# Minibinder variants against a DUF1579 domain-containing protein

The target was a DUF1579 domain-containing protein from Alphaproteobacteria.

Target sequence: MHTDPAPEHAWLRHLIGRWRYTADCLMGPDQPRRTFTGIETARMLGDFWLIAEGEGEMPDGDTGRSLLTIGFDPARGGYTGTWVGSMMTRLWVYEGRMDESGRELTLAAEGPDFSGTGMALYHDIHRIESEDRRLVVSKVRMPDGSWQEFMTAVYTRISA

Starting binder sequence: MSLLEEMKQEAEKVVKEAKEKGLSPEDPKLFLYFFFVFRTAMLLFGDEASFFSNLFRKEIIEN

Predicted complex (target, then binder):
């Protein structure tokens, strides 16, 4: 390899490991929240890419599977990534930015809005709390420009 | 009953009540409900989430 990894590639190593997650989902205003659990196993592909595979509860006894990729493009100065899930045919494409603290990576993507005729902007925010605990908070941009959270997942490292 | 069927039945109830009240598509509570249910359904059920956007479009926007 002729290129050394940047600090931003090294940061991805915080996500490596086997994690149990509990996702707390808003089902709507005045509706009960629902919680879903699963496992994510993440590793580096070489020095530049994080690959995270998810497997978790789906409603009705099914199991969902997912694949997340995260990288960093030094030429553009930004994080990039993809997400696919076994329950949908859409490829999600992320562009991401780290906050000033170095603890929150925000992955932004466009996807369908609920009207079925347009697109909405979504943020998946990866926040490191400790070596063994991290969050993923999902938000969507409202028409008035504010951000509305609809899911918070807590990831706890599984000690083998 | 499956969670997907529960969500579909609840969404149909929400639409029925909204139509009885004459609520617009921009009613804050109705908007927020579909906004969340659609995104949650995408996360949990993937392409089946289209049921909810189709329901909102057909019953609230187009009617």
């Amino acid at each position: 390899m002729h290129t050394d990894p940047a600090p931003e590639h090294a940061w991805l190593r915080h996500l490596i490991g086997r994690w149990r997650y509990t996702a707390d989902c808003l089902m709507g205003p005045d509706q009960p929240r629902r919680t879903f659990t699963g496992i994510e196993t993440a590793r580096m592909l070489g020095d530049f890419w994080l690959i995270a595979e998810g497997e978790g509860e789906m409603p009705d006894g099914d199991t969902g599977r997912s694949l997340l990729t995260i990288g960093f493009d030094p030429a553009r100065g930004g994080y990039t990534g993809t997400w696919v899930g076994s329950m949908m045919t859409r490829l999600w494409v992320y562009e991401g930015r780290m906050d000033e603290s170095g603890r929150e990576l925000t992955l932004a993507a466009e996807g369908p809005d609920f009207s079925g005729t347009g697109m909405a902007l979504y943020h998946d925010i990866h926040r490191i709390e400790s070596e063994d605990r991290r969050l993923v908070v999902s938000k969507v941009r409202m028409p008035d420009g504010s951000w509305q959270e609809f899911m918070t997942a807590v990831y706890t490292r599984i000690s083998a | 009953m499956s969670l997907l069927e529960e969500m579909k039945q609840e969404a149909e109830k929400v639409v029925k009540e909204a139509k009885e009240k004459g609520l617009s598509p921009e009613d804050p509570k109705l908007f927020l409900y579909f906004f969340f249910v659609f995104r949650t359904a995408m996360l949990l059920f993937g392409d089946e989430a289209s049921f909810f956007s189709n329901l909102f479009r057909k019953e609230i926007i187009e009617n």

All structures and changes in binding described here were predicted, not measured.

## 1. Asp47Ser

Asp47Ser, in helix 3, gave a poorer predicted binder than the starting design, which remained the template. The aspartate had made a backbone-to-backbone hydrogen bond with target Met87, touched Met88 and hydrogen-bonded to Thr89. The mutant could not be placed reliably, but the shorter, uncharged serine may have anchored less well to that loop.

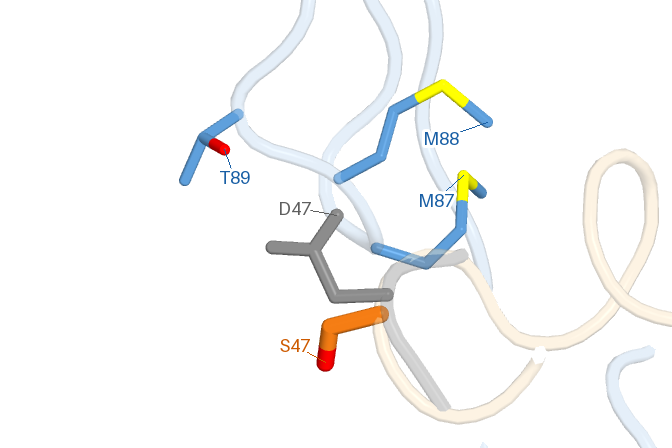
Asp47Ser, overlaid on the earlier pose, with the old side chain gray, the new one orange and target Met87, Met88 and Thr89 blue. Throughout, dashed lines are the polar contacts of just the one model drawn; the text follows the consensus of the predictions, so the two can differ.

## 2. Phe45Ile

Phe45Ile, in helix 2, made a poorer predicted binder and was dropped. The ring had rested on target Pro59, and the mutant's position on the target was uncertain. Aromatic faces pair well with proline, an interaction that isoleucine probably could not replace.

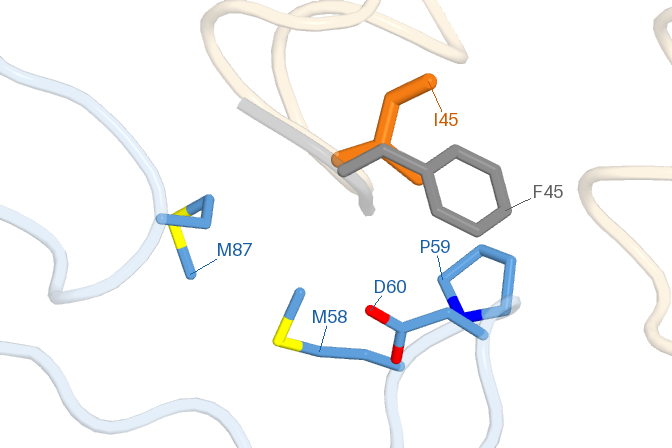
Phe45Ile beside target Met58, Pro59, Asp60 and Met87.

## 3. Phe31Gln

With Phe31Gln in helix 2, the design was a far better predicted binder and became the template. Phenylalanine had contacted target Phe114, Met142 and Pro143, whereas glutamine touched only Phe114. The reduced contact did not itself explain the gain, though a flexible polar side chain may have fitted these loops more easily.

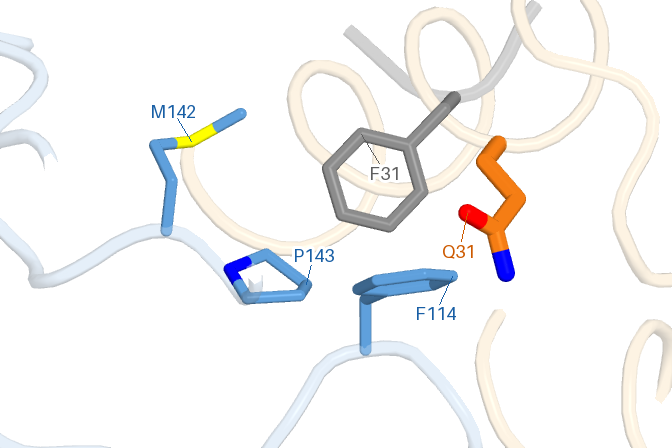
Phe31Gln with target Phe114, Met142 and Pro143.

## 4. Ser2His

Ser2His, in the binder's N-terminal loop, left predicted binding about the same and was not kept. Both side chains only grazed target Asp60, so there was apparently little to gain or lose.

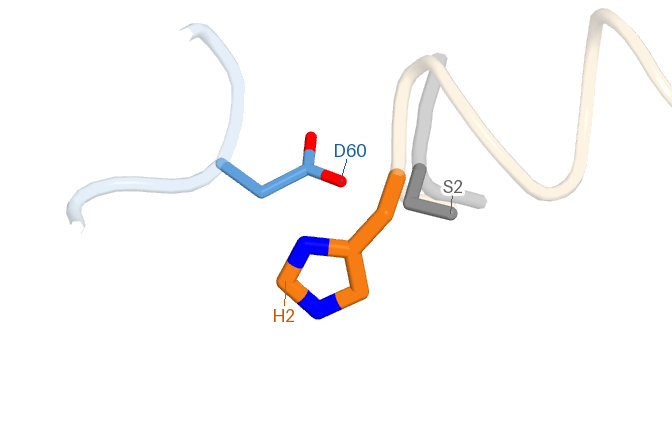
Ser2His near target Asp60.

## 5. Thr40Val

The helix 2 mutant Thr40Val was a comparable predicted binder, and the template stood. Valine kept the contact with target Met27 but, lacking a hydroxyl, lost the hydrogen bond to the backbone of target Leu26. The branched shape seemed to matter more than that bond.

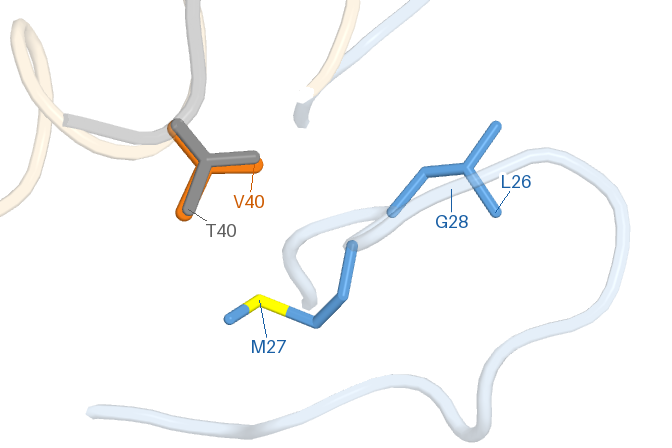
Thr40Val against target Leu26, Met27 and Gly28.

## 6. Leu44Ser

Leu44Ser, in helix 2, produced a poorer predicted binder, so leucine stayed. It had covered a hydrophobic patch formed by target Met27, Phe36 and Pro59, of which the small, polar serine reached only Pro59. A new contact between binder Phe45 and target Asp60 evidently did not compensate.

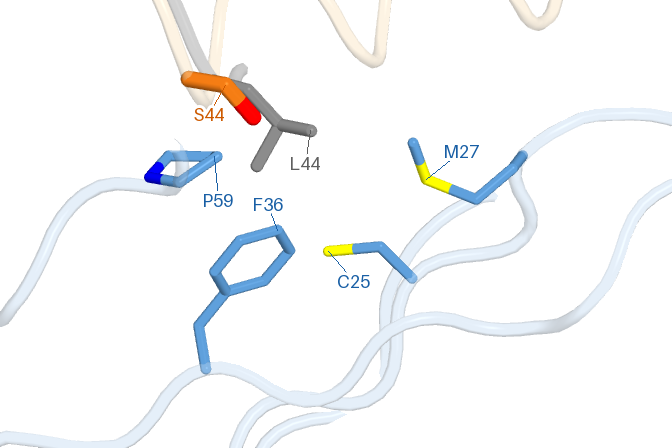
Leu44Ser among target Cys25, Met27, Phe36 and Pro59.

## 7. Phe35Val/Phe56Ser

Phe35Val/Phe56Ser was neither a better nor a poorer predicted binder and was set aside. In helix 2, Val35 still met target Phe114, Val140 and Met142 but lost Gln148. In helix 3, Ser56 traded packing against target Phe114 and Ser115 for a hydrogen bond to the Phe114 backbone. Binder Glu10 and Leu32 also gained contacts, so losses and gains may have cancelled.

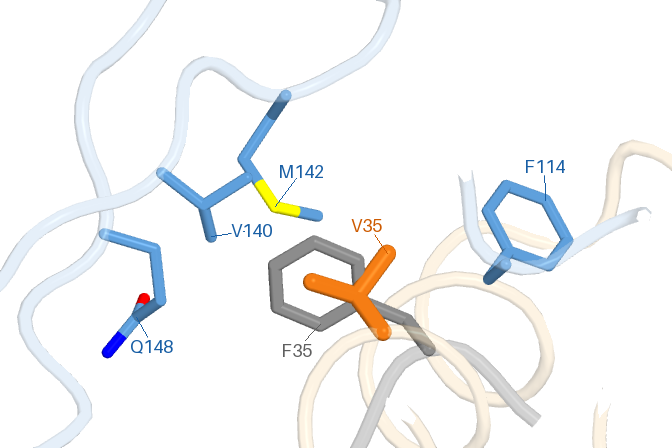
Phe35Val with target Phe114, Val140, Met142 and Gln148.

## 8. Phe36Ile

Phe36Ile, in helix 2, yielded a far better predicted binder and was carried forward. Isoleucine touched the same target residues as the ring: Leu26, Gly28, Pro29 and Gln148. In helix 1, binder Glu6 gained a salt bridge to target Arg34, and binder Glu10 a hydrogen bond to target Gln31. Meanwhile, binder Phe35 lost target Gln148, and binder Asp47 lost its bonds to the target backbone. The smaller side chain perhaps let the whole binder settle differently.

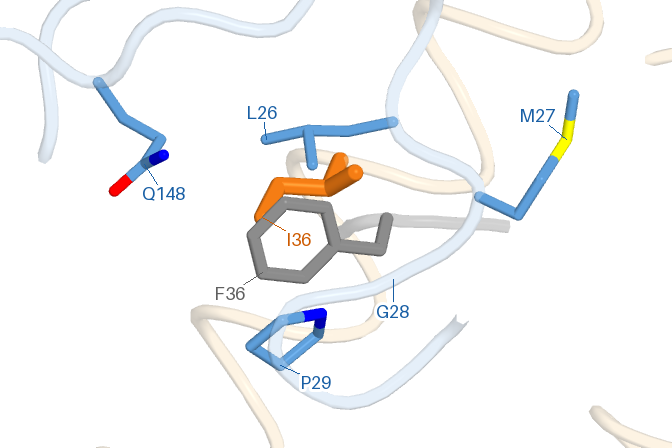
Phe36Ile against target Leu26 to Pro29 and Gln148.

## 9. Ile36Val/Phe45Leu

Combining two helix 2 edits, Ile36Val/Phe45Leu gave a far poorer predicted binder and was discarded. Val36 no longer reached target Pro29, while Leu45 still touched target Pro59, though without an aromatic face. Added contacts from binder Leu3 and Asp47 did not rescue it. Looser packing at either proline could have been responsible, but the edits were not tested separately.

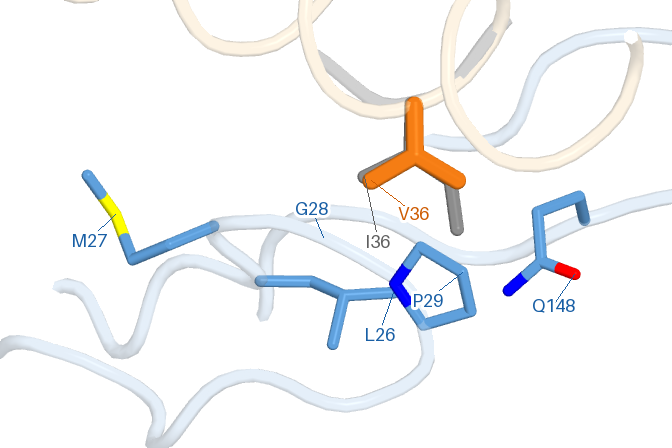
Ile36Val against target Leu26 to Pro29 and Gln148.

## 10. Phe35Ala

Phe35Ala made a better predicted binder, which became the template. Alanine retained target Phe114 and Met142 and gave up Val140 and Pro143. Binder Gln31 now reached target Pro143, binder Leu3 met target Met27, and binder Asp47 regained its backbone bond to target Met87, although binder Thr40 lost its packing against target Leu26. Removing bulk plausibly helped other residues seat themselves.

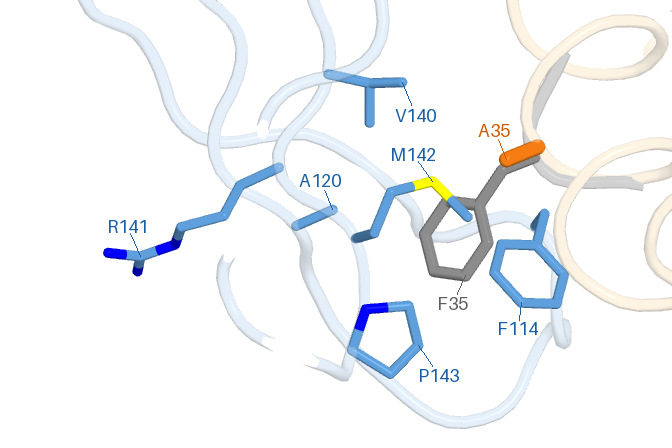
Phe35Ala with target Phe114, Ala120 and Val140 to Pro143.

## 11. Ala35Met

The Ala35Met mutant was a poorer predicted binder, and alanine was retained. Methionine recovered target Val140 and Pro143, but binder Gln31, Met42 and Ser53 lost target Pro143, Tyr122 and Phe114, respectively. A large side chain here seemed to make its contacts at the expense of others.

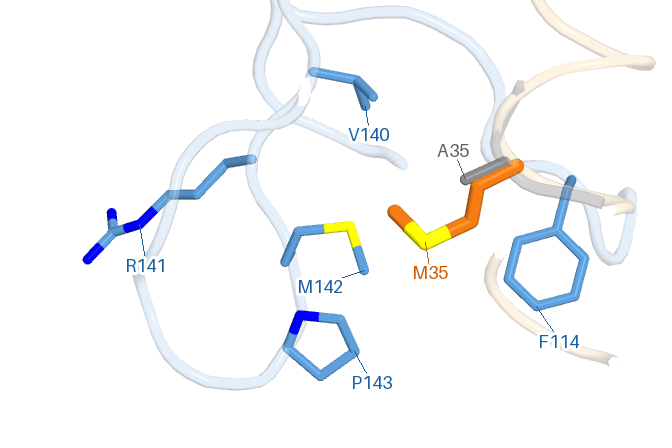
Ala35Met with target Phe114 and Val140 to Pro143.

## 12. Tyr33Phe/Phe38Tyr

Tyr33Phe/Phe38Tyr, both in helix 2, gave an equivalent predicted binder, leaving the template unchanged. Phe33 kept target Pro29 but lost Gly28, and Tyr38 lay along target Pro112, Asp113 and Phe114 as phenylalanine had. Both rings survived, which probably preserved the main packing.

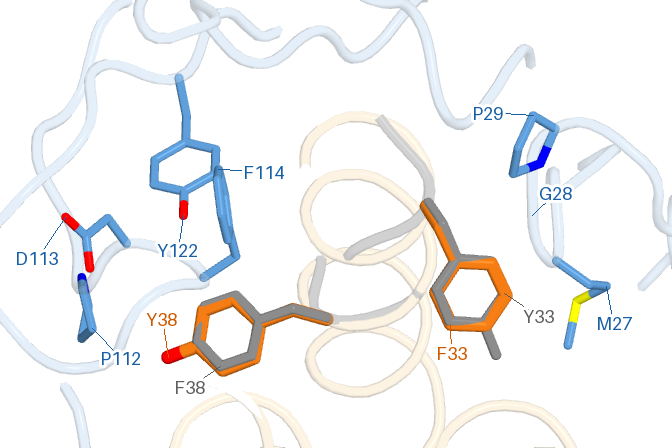
Tyr33Phe/Phe38Tyr with target Met27 to Pro29, Pro112 to Phe114 and Tyr122.

## 13. Gln31Trp

Gln31Trp resulted in a poorer predicted binder and was not adopted. Tryptophan touched target Phe114 and Pro143 just as glutamine had, but binder Asp47 lost contacts along target Met87 to Thr89, while binder Arg39 gained target Trp92. The bulky ring may have shifted the binder, consistent with phenylalanine also faring worse than glutamine here.

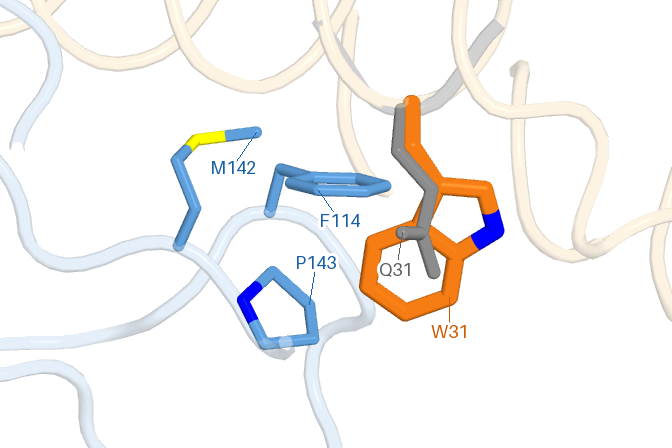
Gln31Trp beside target Phe114, Met142 and Pro143.

## 14. Phe45Tyr

With Phe45Tyr, predicted binding was essentially unchanged, and the template kept phenylalanine. Tyrosine stayed on target Pro59 and added a hydrogen bond to Asp60 without evident benefit. Set against the isoleucine result, this suggested that the ring was what counted.

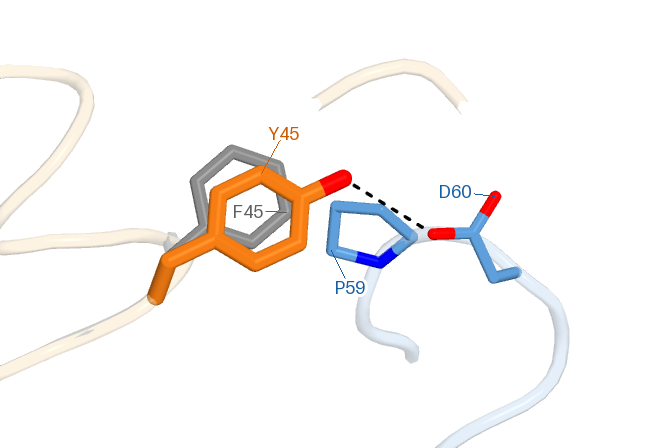
Phe45Tyr beside target Pro59 and Asp60.

## 15. Phe38Tyr

Phe38Tyr alone gave a similar predicted binder and was not kept. The ring still lay against target Pro112, Asp113 and Phe114, and its hydroxyl found no partner. Binder Leu3 lost a backbone hydrogen bond to target Asp60, at little apparent cost.

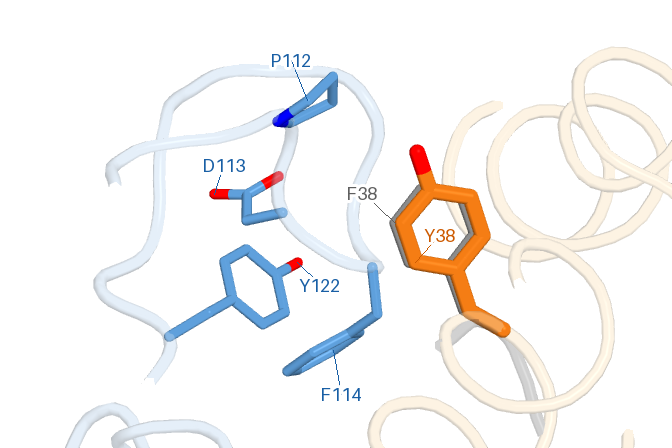
Phe38Tyr with target Pro112, Asp113, Phe114 and Tyr122.

## 16. Phe56Tyr

Phe56Tyr made no appreciable difference to predicted binding, so the template stood. Either ring leaned on target Phe114 and Ser115, and the extra hydroxyl added no interaction.

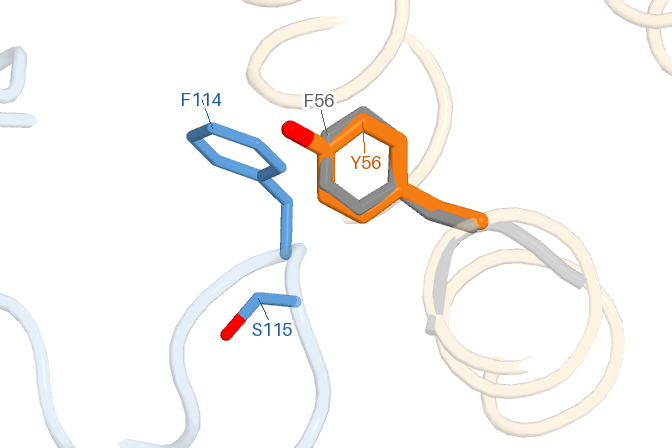
Phe56Tyr against target Phe114 and Ser115.

## 17. Met42Ile

Met42Ile, in helix 2, was about as good a predicted binder as the template and did not replace it. Methionine had sat against target Trp92 and Tyr122, whereas isoleucine only brushed Met87, Met88 and Trp92. Binder Asp47 gained packing on target Thr89, and binder Gln31 lost target Pro143. These contacts did not explain why the looser fit was tolerated.

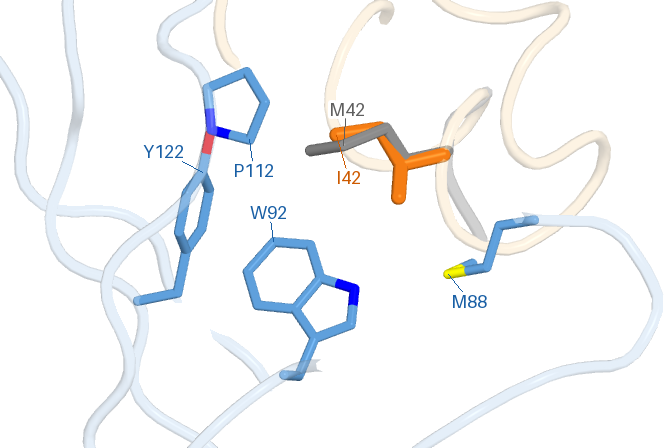
Met42Ile among target Met88, Trp92, Pro112 and Tyr122.

## 18. Arg57Gln

Arg57Gln, in helix 3, left predicted binding much as it was, and arginine stayed. It had rested against target Thr117, while glutamine skimmed Ser115 and Thr117. The charge had formed no salt bridge with the target, which may be why it was dispensable.

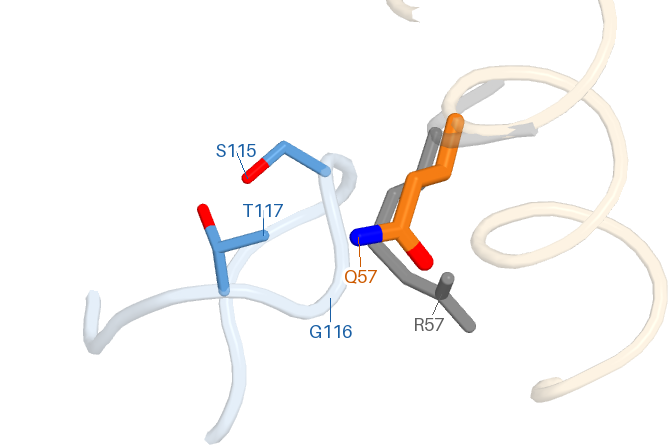
Arg57Gln near target Ser115, Gly116 and Thr117.

## 19. Arg39Pro/Leu43Arg

Arg39Pro/Leu43Arg, in helix 2, gave a better predicted binder and became the template. Pro39 kept target Phe150 but lost Tyr122. Arg43 preserved leucine's contact with target Met151 and added a salt bridge to Asp124 and a hydrogen bond to Ser138. Those polar interactions with the target's strands offered a plausible explanation, particularly since proline usually strains a helix, but neither edit was tested alone.

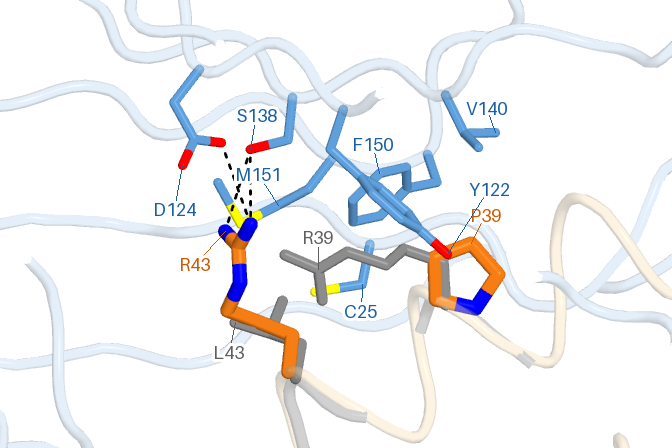
Arg39Pro/Leu43Arg with target Tyr122, Asp124, Ser138, Phe150 and Met151.

## The final design

The best design carried Phe31Gln/Phe35Ala/Phe36Ile/Arg39Pro/Leu43Arg. It was a far better predicted binder than the start, with a confidently modelled interface.

Final sequence: MSLLEEMKQEAEKVVKEAKEKGLSPEDPKLQLYFAIVFPTAMRLFGDEASFFSNLFRKEIIEN

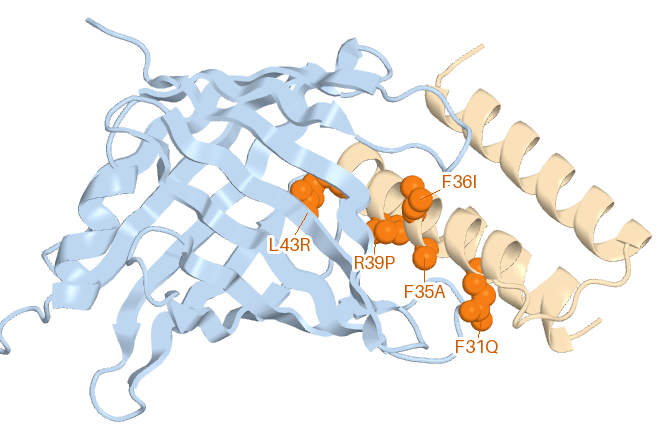
The final complex, with the target pale blue, the binder pale orange and side chains that differ from the start as orange spheres.

## What the predictions favored

Binder helix 2 carried most of the interface. Facing target Phe114 and Met142, the predictions favored glutamine at binder position 31 and alanine at 35. They preferred isoleucine to phenylalanine at 36, against the target's Leu26 to Pro29 loop. Around target Pro59, they favored a hydrophobic leucine at 44 and an aromatic ring at 45. Aspartate at 47 suited the target's Met87 to Thr89 loop, and arginine at 43, reaching target Asp124, was favored together with proline at 39.

The choices to avoid were aromatics at binder position 31, large side chains at 35, serine at 44 or 47, and loss of the ring at 45, whether alone or with valine at 36. The edits tried at 2, 33, 38, 40, 42, 56 and 57 changed little. Overall, predicted binding appeared to depend more on matching side-chain size and chemistry to each patch than on touching more of the target.